Design review of a nanobody against a Sel1 repeat family protein

The nanobody covers a largely helical surface on a Sel1 repeat family protein from Erythrobacteraceae. The site runs from a polar helix and its adjoining loop, across a hydrophobic patch, to an arginine-bearing helix near the C-terminus. All structures and outcomes here are model predictions, untested by experiment.

Target sequence: MAAEGGLDKARTNLANMLMQGEGGPQDLAGARRWSKLALDNGDRTAAMSYIVATLTDSSADQREKQEALAILKLEVRNGNPRALALLQRLKGDG

Starting nanobody: EVQLVESGGGLVQPGGSLRLSCAASGFTFNDYLTIGWVRRAPGKGEELVAYLDVLLGFTDYADSVKGRFTISADISKNTAYLQMNSLRVEDTAVYYCAKLNFFNPDEYHHWGQGTLVTVSS

Structure prediction before any mutation:
């Protein structure tokens, strides 16, 4: 099996570049694909990238959005303050 | 090619203020930017002193600078800033602007060349 550590960082970096439009046009669908692959291979640092690339992209399907919401809630439960900030923005200012 | 260019460093007395700027080229700031300021002082390693997630409006600061430093960005000018107030001798360092991994500020993606801040009587 290939060494996953270096490949996971490359996937996360690529997702970050696609989300930010570095080196080309912004590509949220690509960002979500690469961040999901990194996350599925154990790179937990890709979680926030996947969540944002999915929940801020109207073209993401409902299954993807439900998965991203579940991961977001888990990150909040685990004490990630940036995840809490995102959840609060999605709920709006009641 | 992504480039970040820091400016605004210099010699200042304790209690003084400086404003650092970070001008970006090779990419355009947008709402998904995560950007920070890292310093390297003599005899110490790197310290992330501040970062900003533009989308979230989220900022965080090292305990050593809280209440004295403020990070900001102007998307329309493709520039980030660090306002440094109430400067102390221990703030003497080379300050680097860094484009960070989105939502993982422990991973620096690109850096500038740095700007020297010297706080001395």
């Amino acid at each position: 099996m290939a060494a996953e550590g270096g490949l996971d960082k490359a996937r996360t970096n690529l997702a970050n570049m696609l989300m930010q439009g570095e080196g080309g046009p912004q590509d949220l669908a690509g960002a979500r694909r690469w961040s999901k692959l990194a996350l599925d291979n154990g790179d937990r640092t890709a979680a926030m990238s996947y969540i944002v690339a999915t929940l801020t992209d109207s073209s993401a399907d409902q299954r993807e959005k439900q998965e991203a919401l579940a991961i977001l809630k888990l990150e909040v439960r685990n004490g990630n303050p940036r995840a809490l900030a995102l959840l609060q923005r999605l709920k709006g200012d009641g | 090619e992504v480039q970040l260019v820091e400016s605004g460093g210099g010699l200042v007395q304790p209690g003084g203020s400086l404003r650092l700027s970070c001008a970006a080229s090779g990419f355009t700031f947008n709402d998904y930017l995560t950007i920070g300021w890292v310093r390297r002082a003599p005899g110490k390693g790197e310290e992330l002193v501040a970062y900003l997630d533009v989308l979230l409006g989220f900022t965080d600061y090292a305990d050593s600078v809280k209440g004295r430093f403020t990070i900001s960005a102007d998307i329309s000018k493709n520039t980030a800033y660090l306002q440094m107030n109430s400067l102390r001798v221990e703030d003497t360092a080379v300050y680097y602007c860094a484009k960070l991994n989105f939502f993982n500020p422990d991973e620096y993606h690109h850096w500038g060349q740095g700007t020297l801040v010297t706080v001395s009587s």

Numbering is sequential along each chain and follows no antibody scheme. At the start, Y32 in the binder's CDR1 lies against target M19, Q20, L28 and V52 and hydrogen bonds to T56. In CDR2, D53 forms a salt bridge with target R82, with binder L55, L56 and F58 packing nearby. In CDR3, K99 engages target Q20 and E22.

1. K99G/F102V scores below the starting design. Binder K99 hydrogen bonds to target Q20 and pairs with E22, while binder F102 rests on target M19, S49 and V52. Glycine removes the charge and valine shortens the hydrophobic reach. Either could matter, but the candidate has no reliable pose to examine.

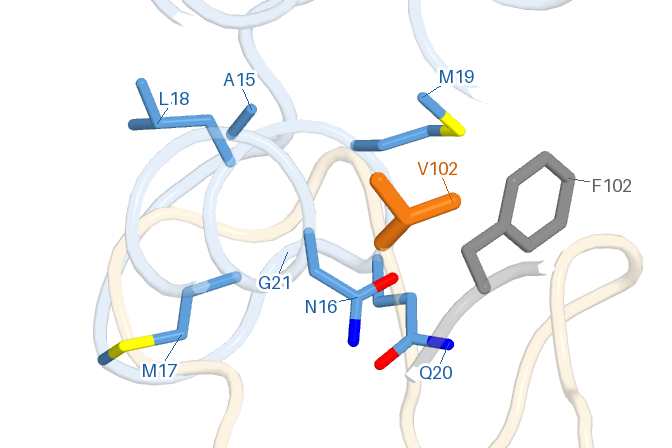
F102V is overlaid on the earlier pose near target N16, M19 and Q20, with the old side chain gray, the new one orange and target residues blue. Each close-up shows one of several predicted models, with close polar atoms joined by dashes; only those that persist from model to model count as bonds in the text.

2. L55E/F102L is predicted to weaken binding relative to the start. Binder L55 and F102 both touch target V52, and their replacements cannot be placed with confidence. A carboxylate may be costly to bury beside valine, though the loss of the aromatic ring could also contribute.

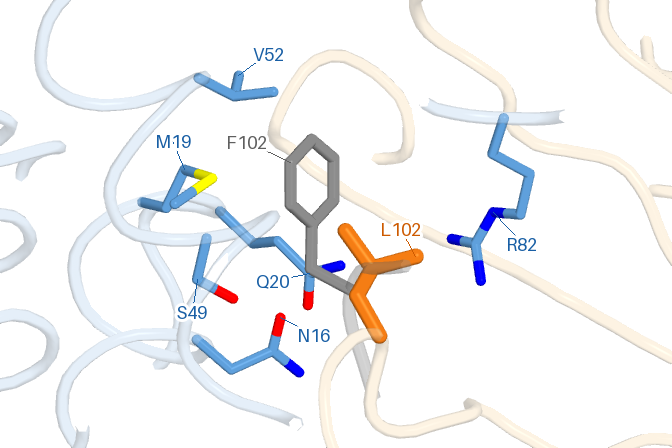
F102L is overlaid on the earlier pose near target M19, S49 and V52.

3. L55Q/H109N underperforms the start in silico. Binder L55 contacts target V52, and binder H109 leans on target N13. The new arrangement is uncertain, but a polar amide plausibly covers V52 less well than leucine.

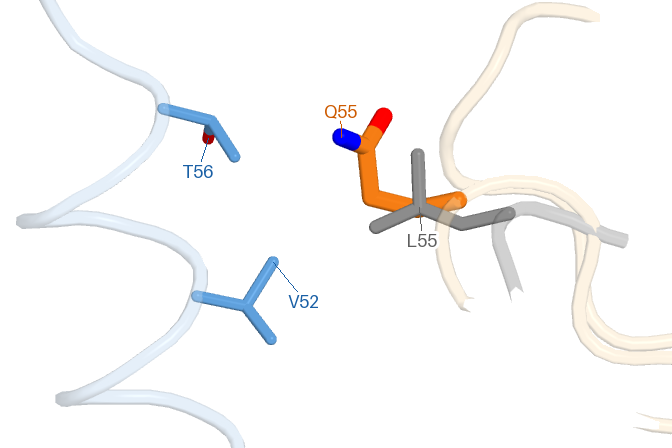
L55Q is shown with target V52 and T56.

4. With F58R/N104E, predicted affinity is lower than at the start. Binder F58 sits against target P81 and R82, whereas binder N104 only grazes target T45. No dependable pose emerges, so repulsion between the new arginine and target R82 is only a possible explanation.

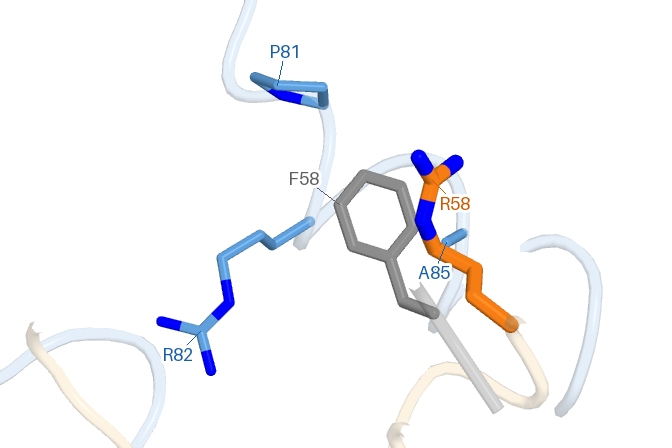
F58R is shown with target P81, R82 and A85.

5. D31R/F58L outperforms the start in silico and becomes the current lead. Binder D31 has no stable partner, but the longer R31 donates a hydrogen bond to the backbone of target T56. At binder position 58, packing shifts from target P81 and R82 to A85. The gain could come from either change or both.

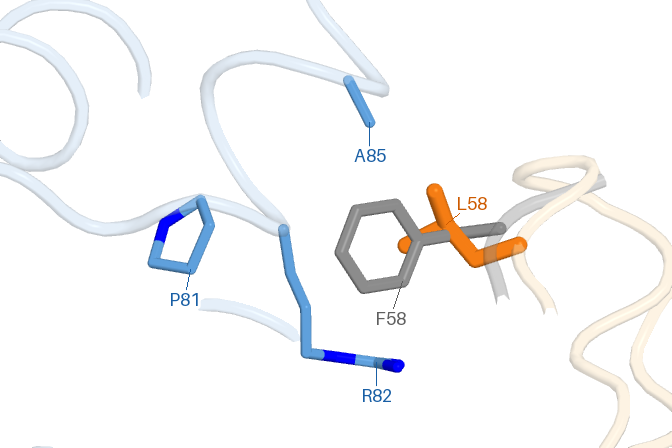
F58L appears beside target P81, R82 and A85.

6. L33Y/L55A is predicted to be strongly deleterious against the current lead. Binder L33 only brushes target Q20, while binder L55 covers target V52 and bonds through its backbone to R89. The candidate's binding mode is unresolved. Alanine may leave V52 exposed, and the bulkier tyrosine may disturb CDR1.

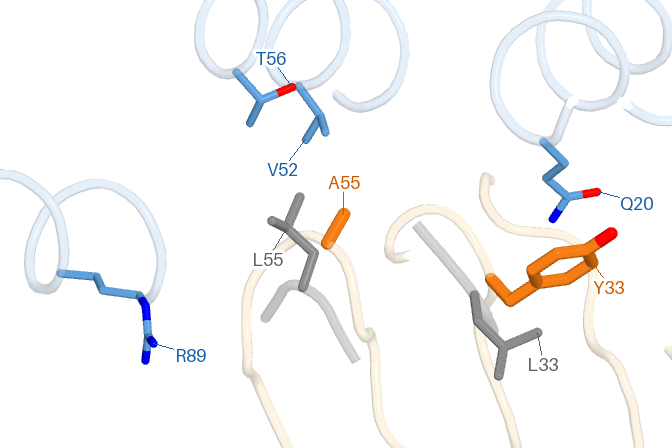
L33Y/L55A is shown with target Q20, V52, T56 and R89.

7. R31D/Y32F scores far below the current lead. Binder R31 and Y32 both hydrogen bond to target T56, and these mutations remove their side-chain donors. Losing that hold on T56 is a reasonable explanation, although the new contacts cannot be established.

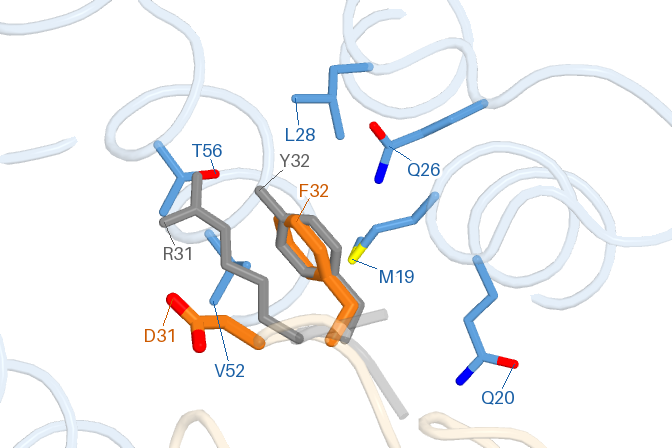
R31D/Y32F is shown with target M19, L28, V52 and T56.

8. Predicted affinity is much lower for R31N/L58E, which has no trustworthy pose. Asparagine may be too short to reach the backbone of target T56 as binder R31 does. Glutamate also puts a charge where binder L58 meets the methyl group of target A85.

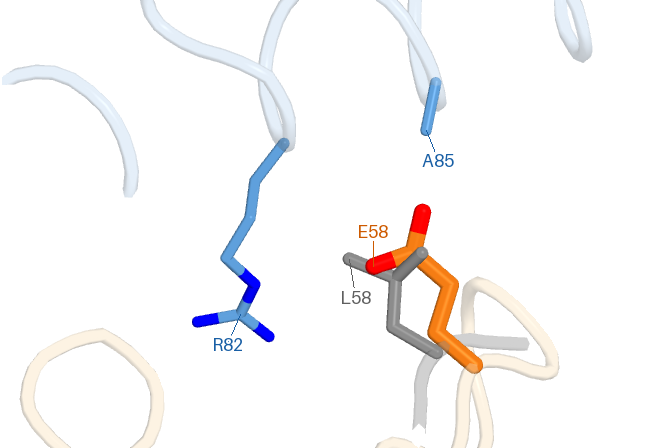
L58E is shown with target R82 and A85.

9. T34V/E107S is predicted to be neutral and is not carried forward. Binder V34 remains peripheral, skimming target R82 as well as Q20. Binder S107 gives up the salt bridge to target K9, and binder N101 loses its bond to target N13. New contacts from binder Y32 to target Q26 and from the binder L100 backbone to target Q20 may compensate, or the salt bridge may be worth little.

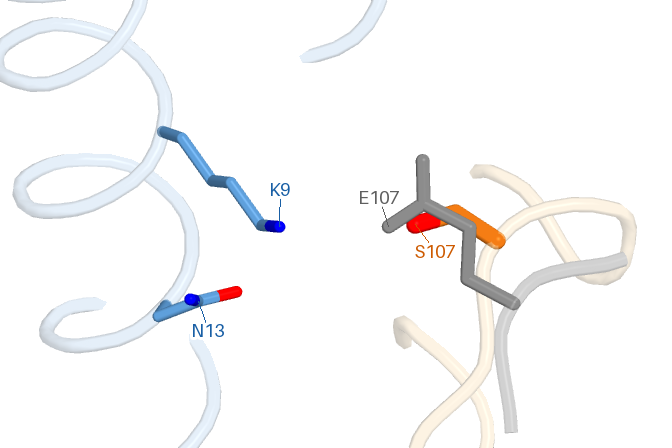
E107S is shown with target K9 and N13.

10. L55Y/F102S scores about level with the current lead, which stays in place. Binder Y55 retains target V52 and extends its packing to T56 and R89. Binder S102 keeps the backbone bond to target N16 but exchanges packing on M19 and V52 for a hydrogen bond to Q20. Among other shifts, binder R31 releases target T56, so gains and losses may roughly cancel.

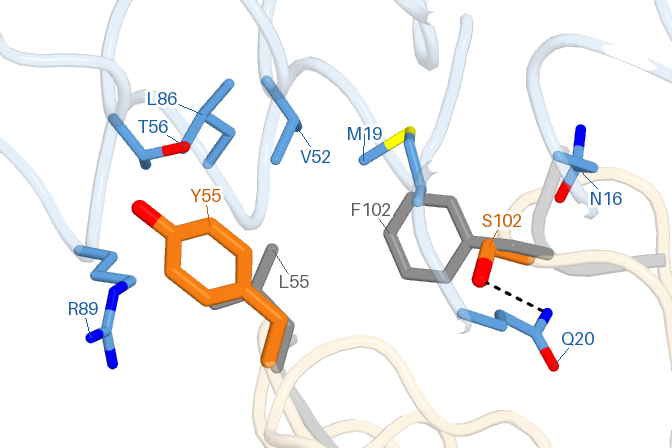
L55Y/F102S is shown with target N16, Q20, V52, T56 and R89.

11. Y32L/P105Q underperforms by a wide margin in silico. Binder Y32 spans the hydrophobic patch and bonds to target T56, while binder P105 rests against target R82. Leucine lacks both ring and hydroxyl, and glutamine may loosen CDR3, but the modelled complex is too uncertain to separate these effects.

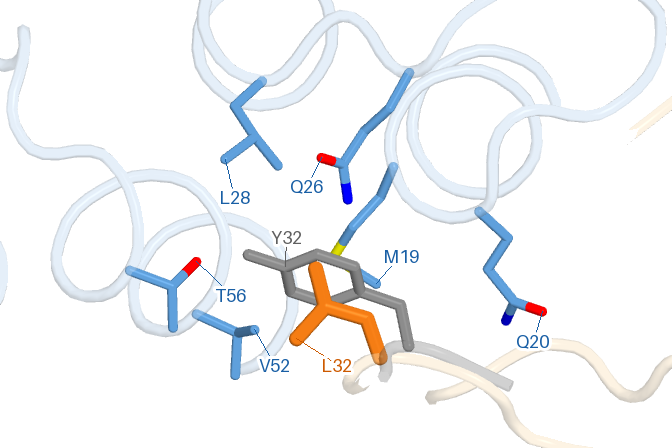
Y32L is shown with target M19, L28, V52 and T56.

12. T34Y/N101I is predicted to strengthen binding, and both mutations join the current lead. Where binder T34 hardly reaches target Q20, Y34 hydrogen bonds to target R82. Binder position 101 swaps its roles, now packing against target N13 and bonding to N16 through its backbone. Binder L58 gains target R82, and binder F102 leaves target M19 and V52 to lie against K9, T12 and N13. Fuller engagement of R82 may help, though neither mutation is tested alone.

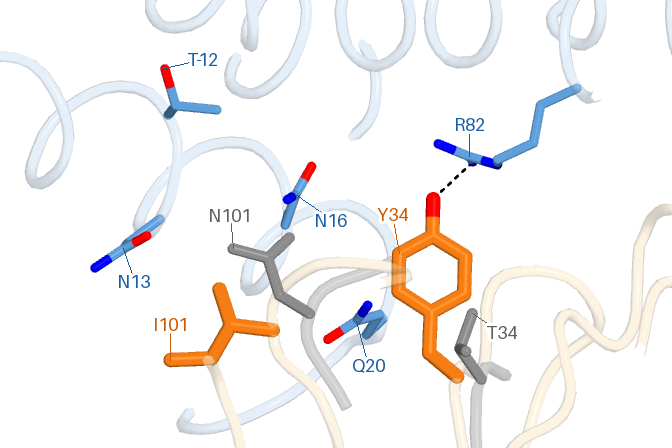
T34Y/N101I is shown with target N13, N16, Q20 and R82.

13. Y32F/D53E scores far below the new lead. Binder F32 retains most of the tyrosine's packing but loses the hydrogen bond to target T56, and binder E53 still pairs with target R82. With so much preserved, the drop suggests that the hydroxyl, the shorter reach of aspartate, or both are important.

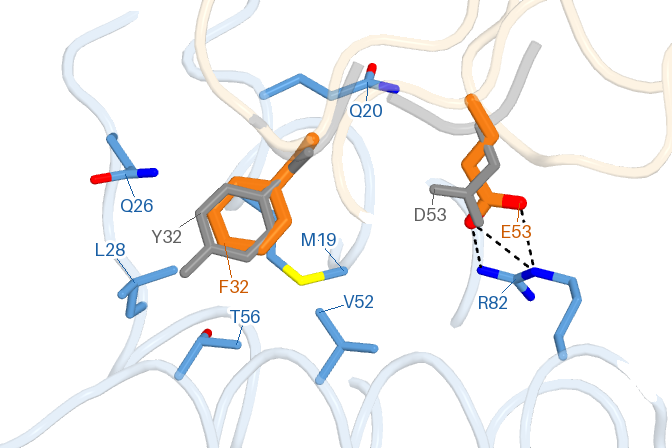
Y32F/D53E is shown with target M19, V52, T56 and R82.

14. Y32M/L55E is predicted to weaken binding greatly. Binder Y32 and L55 both cover target V52, and no convincing pose is found without them. Flexible methionine cannot reproduce the ring and hydroxyl, and glutamate probably suits this nonpolar surface poorly.

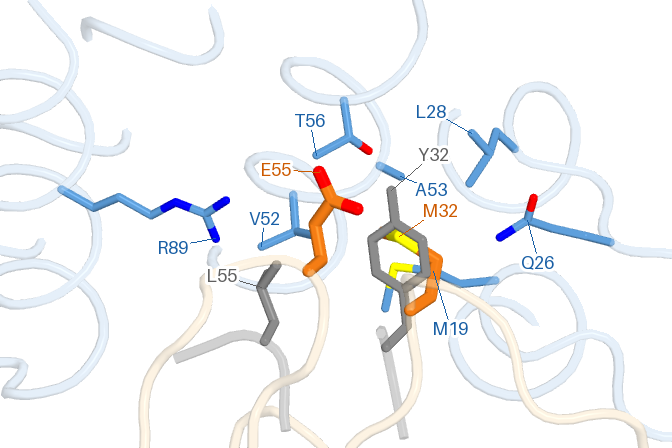
Y32M/L55E is shown with target M19, V52, T56 and R89.

15. D53A/L58Q underperforms severely in silico. Binder A53 loses the salt bridge to target R82, and binder Q58 trades packing on target R82 and A85 for a hydrogen bond to R82. Binder Y51 also bonds to that arginine, while binder N30 and L56 shed contacts. Neutral hydrogen bonds apparently do not make up for the lost charge pairing and packing.

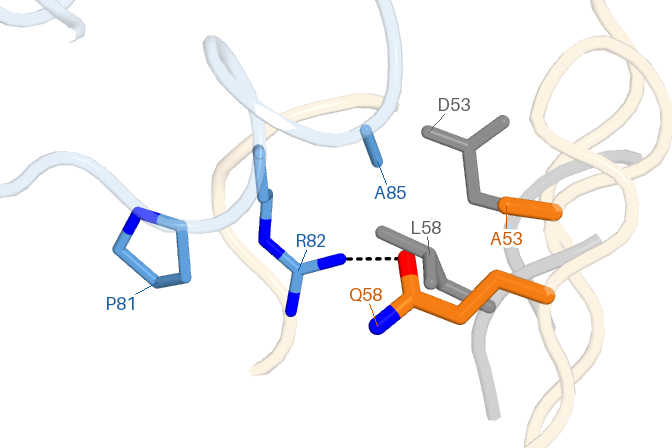
D53A/L58Q is shown with target P81, R82 and A85.

16. For N30E/F102I, predicted affinity is far lower. Binder N30 hydrogen bonds to the backbone of target M19 and Q20, and binder F102 lies on target K9, T12 and N13. The new geometry is unclear. Glutamate cannot donate to backbone carbonyls as asparagine can, and branched isoleucine may fit the polar helix poorly.

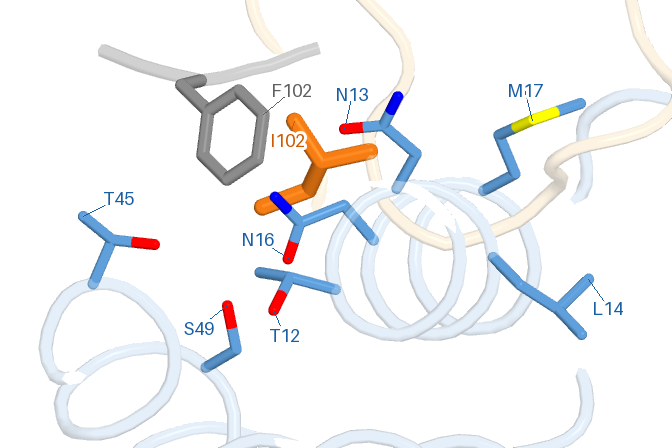
F102I is overlaid on the earlier pose near target T12, N13 and N16.

17. Y32G/L56I is predicted to be highly deleterious. Glycine removes the whole side chain with which binder Y32 covers the hydrophobic patch, and isoleucine reshapes the residue that meets target R82, A85 and L86. The missing ring seems the likelier cause, but there is no settled pose to support that.

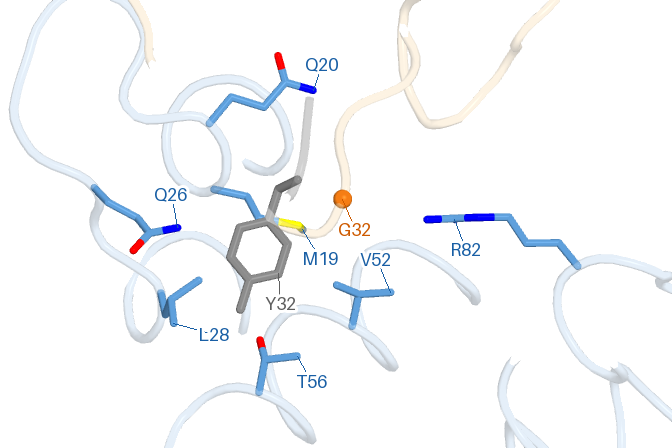
Y32G is shown with target M19, Q20, L28, V52 and T56.

18. F102N/E107Q is predicted to be beneficial and becomes the current lead. Binder N102 replaces aromatic packing on target K9, T12 and N13 with a hydrogen bond to N13. Binder Q107 loses the salt bridge to target K9 and finds no lasting partner. A small amide may suit this polar surface better, and the salt bridge looks dispensable, as in candidate 9.

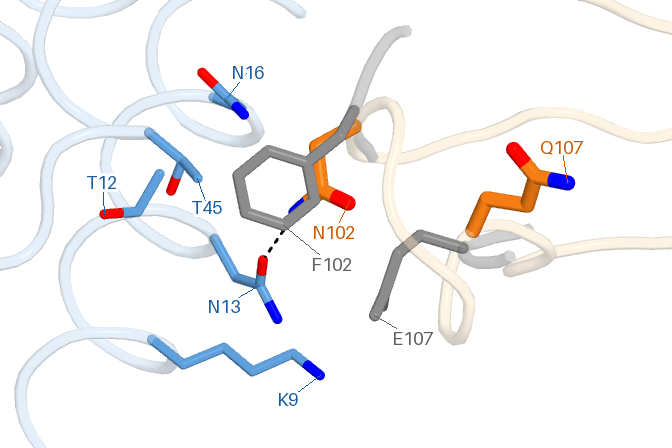
F102N/E107Q is shown with target K9, T12, N13 and N16.

19. D53I/L58I scores far below the current lead. Binder I58 keeps the same partners as leucine, but binder I53 can only pack against target R82, and binder Y34 loses its bond to that arginine. Bonds from binder N30 to target M19 and from binder Y32 to target Q20 also disappear. Loss of the carboxylate is the most plausible cause.

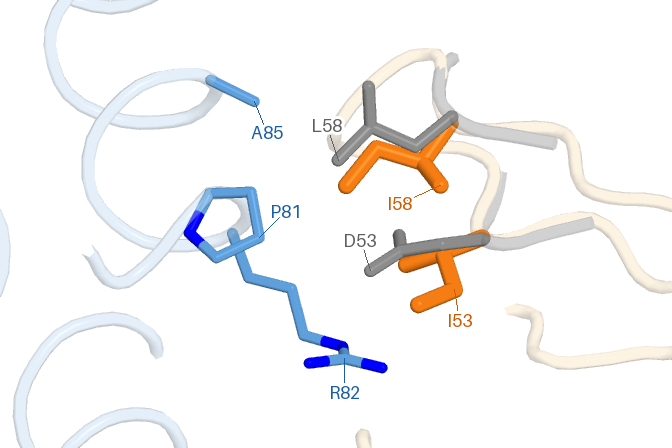
D53I/L58I is shown with target P81, R82 and A85.

The best design overall is candidate 18, which carries D31R/T34Y/F58L/N101I/F102N/E107Q. It far outperforms the starting nanobody in silico, and its interface is predicted with moderate confidence.

Final nanobody: EVQLVESGGGLVQPGGSLRLSCAASGFTFNRYLYIGWVRRAPGKGEELVAYLDVLLGLTDYADSVKGRFTISADISKNTAYLQMNSLRVEDTAVYYCAKLINFNPDQYHHWGQGTLVTVSS

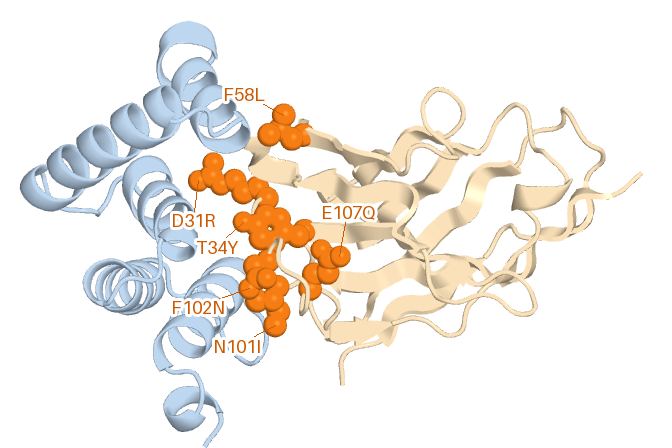
The final complex shows the target in pale blue and the binder in pale orange, with side chains that differ from the start as orange spheres.

Because the mutations come in pairs, the preferences at single positions are inferences. The predictions chiefly favor tyrosine at binder position 32, covering target M19, L28 and V52 while bonding to T56, and aspartate at binder position 53, paired with target R82. Every candidate that replaces either scores far lower, even with phenylalanine or glutamate.

Around these anchors, the predictions favor hydrogen bonds from binder N30 and R31 to the target backbone and from binder Y34 to target R82, with binder K99 retained against target Q20 and E22. Leucines at binder positions 56 and 58 suit the target helix around A85, and binder position 55 appears to need a sizeable hydrophobic or aromatic side chain over target V52. Near target N13, the favored binder residues are isoleucine at 101 and a small polar side chain at 102, while an acid at 107 seems unnecessary. The predictions argue against alanine, glutamine or glutamate at binder position 55, charged or polar residues at 58, and aliphatic replacements at 102.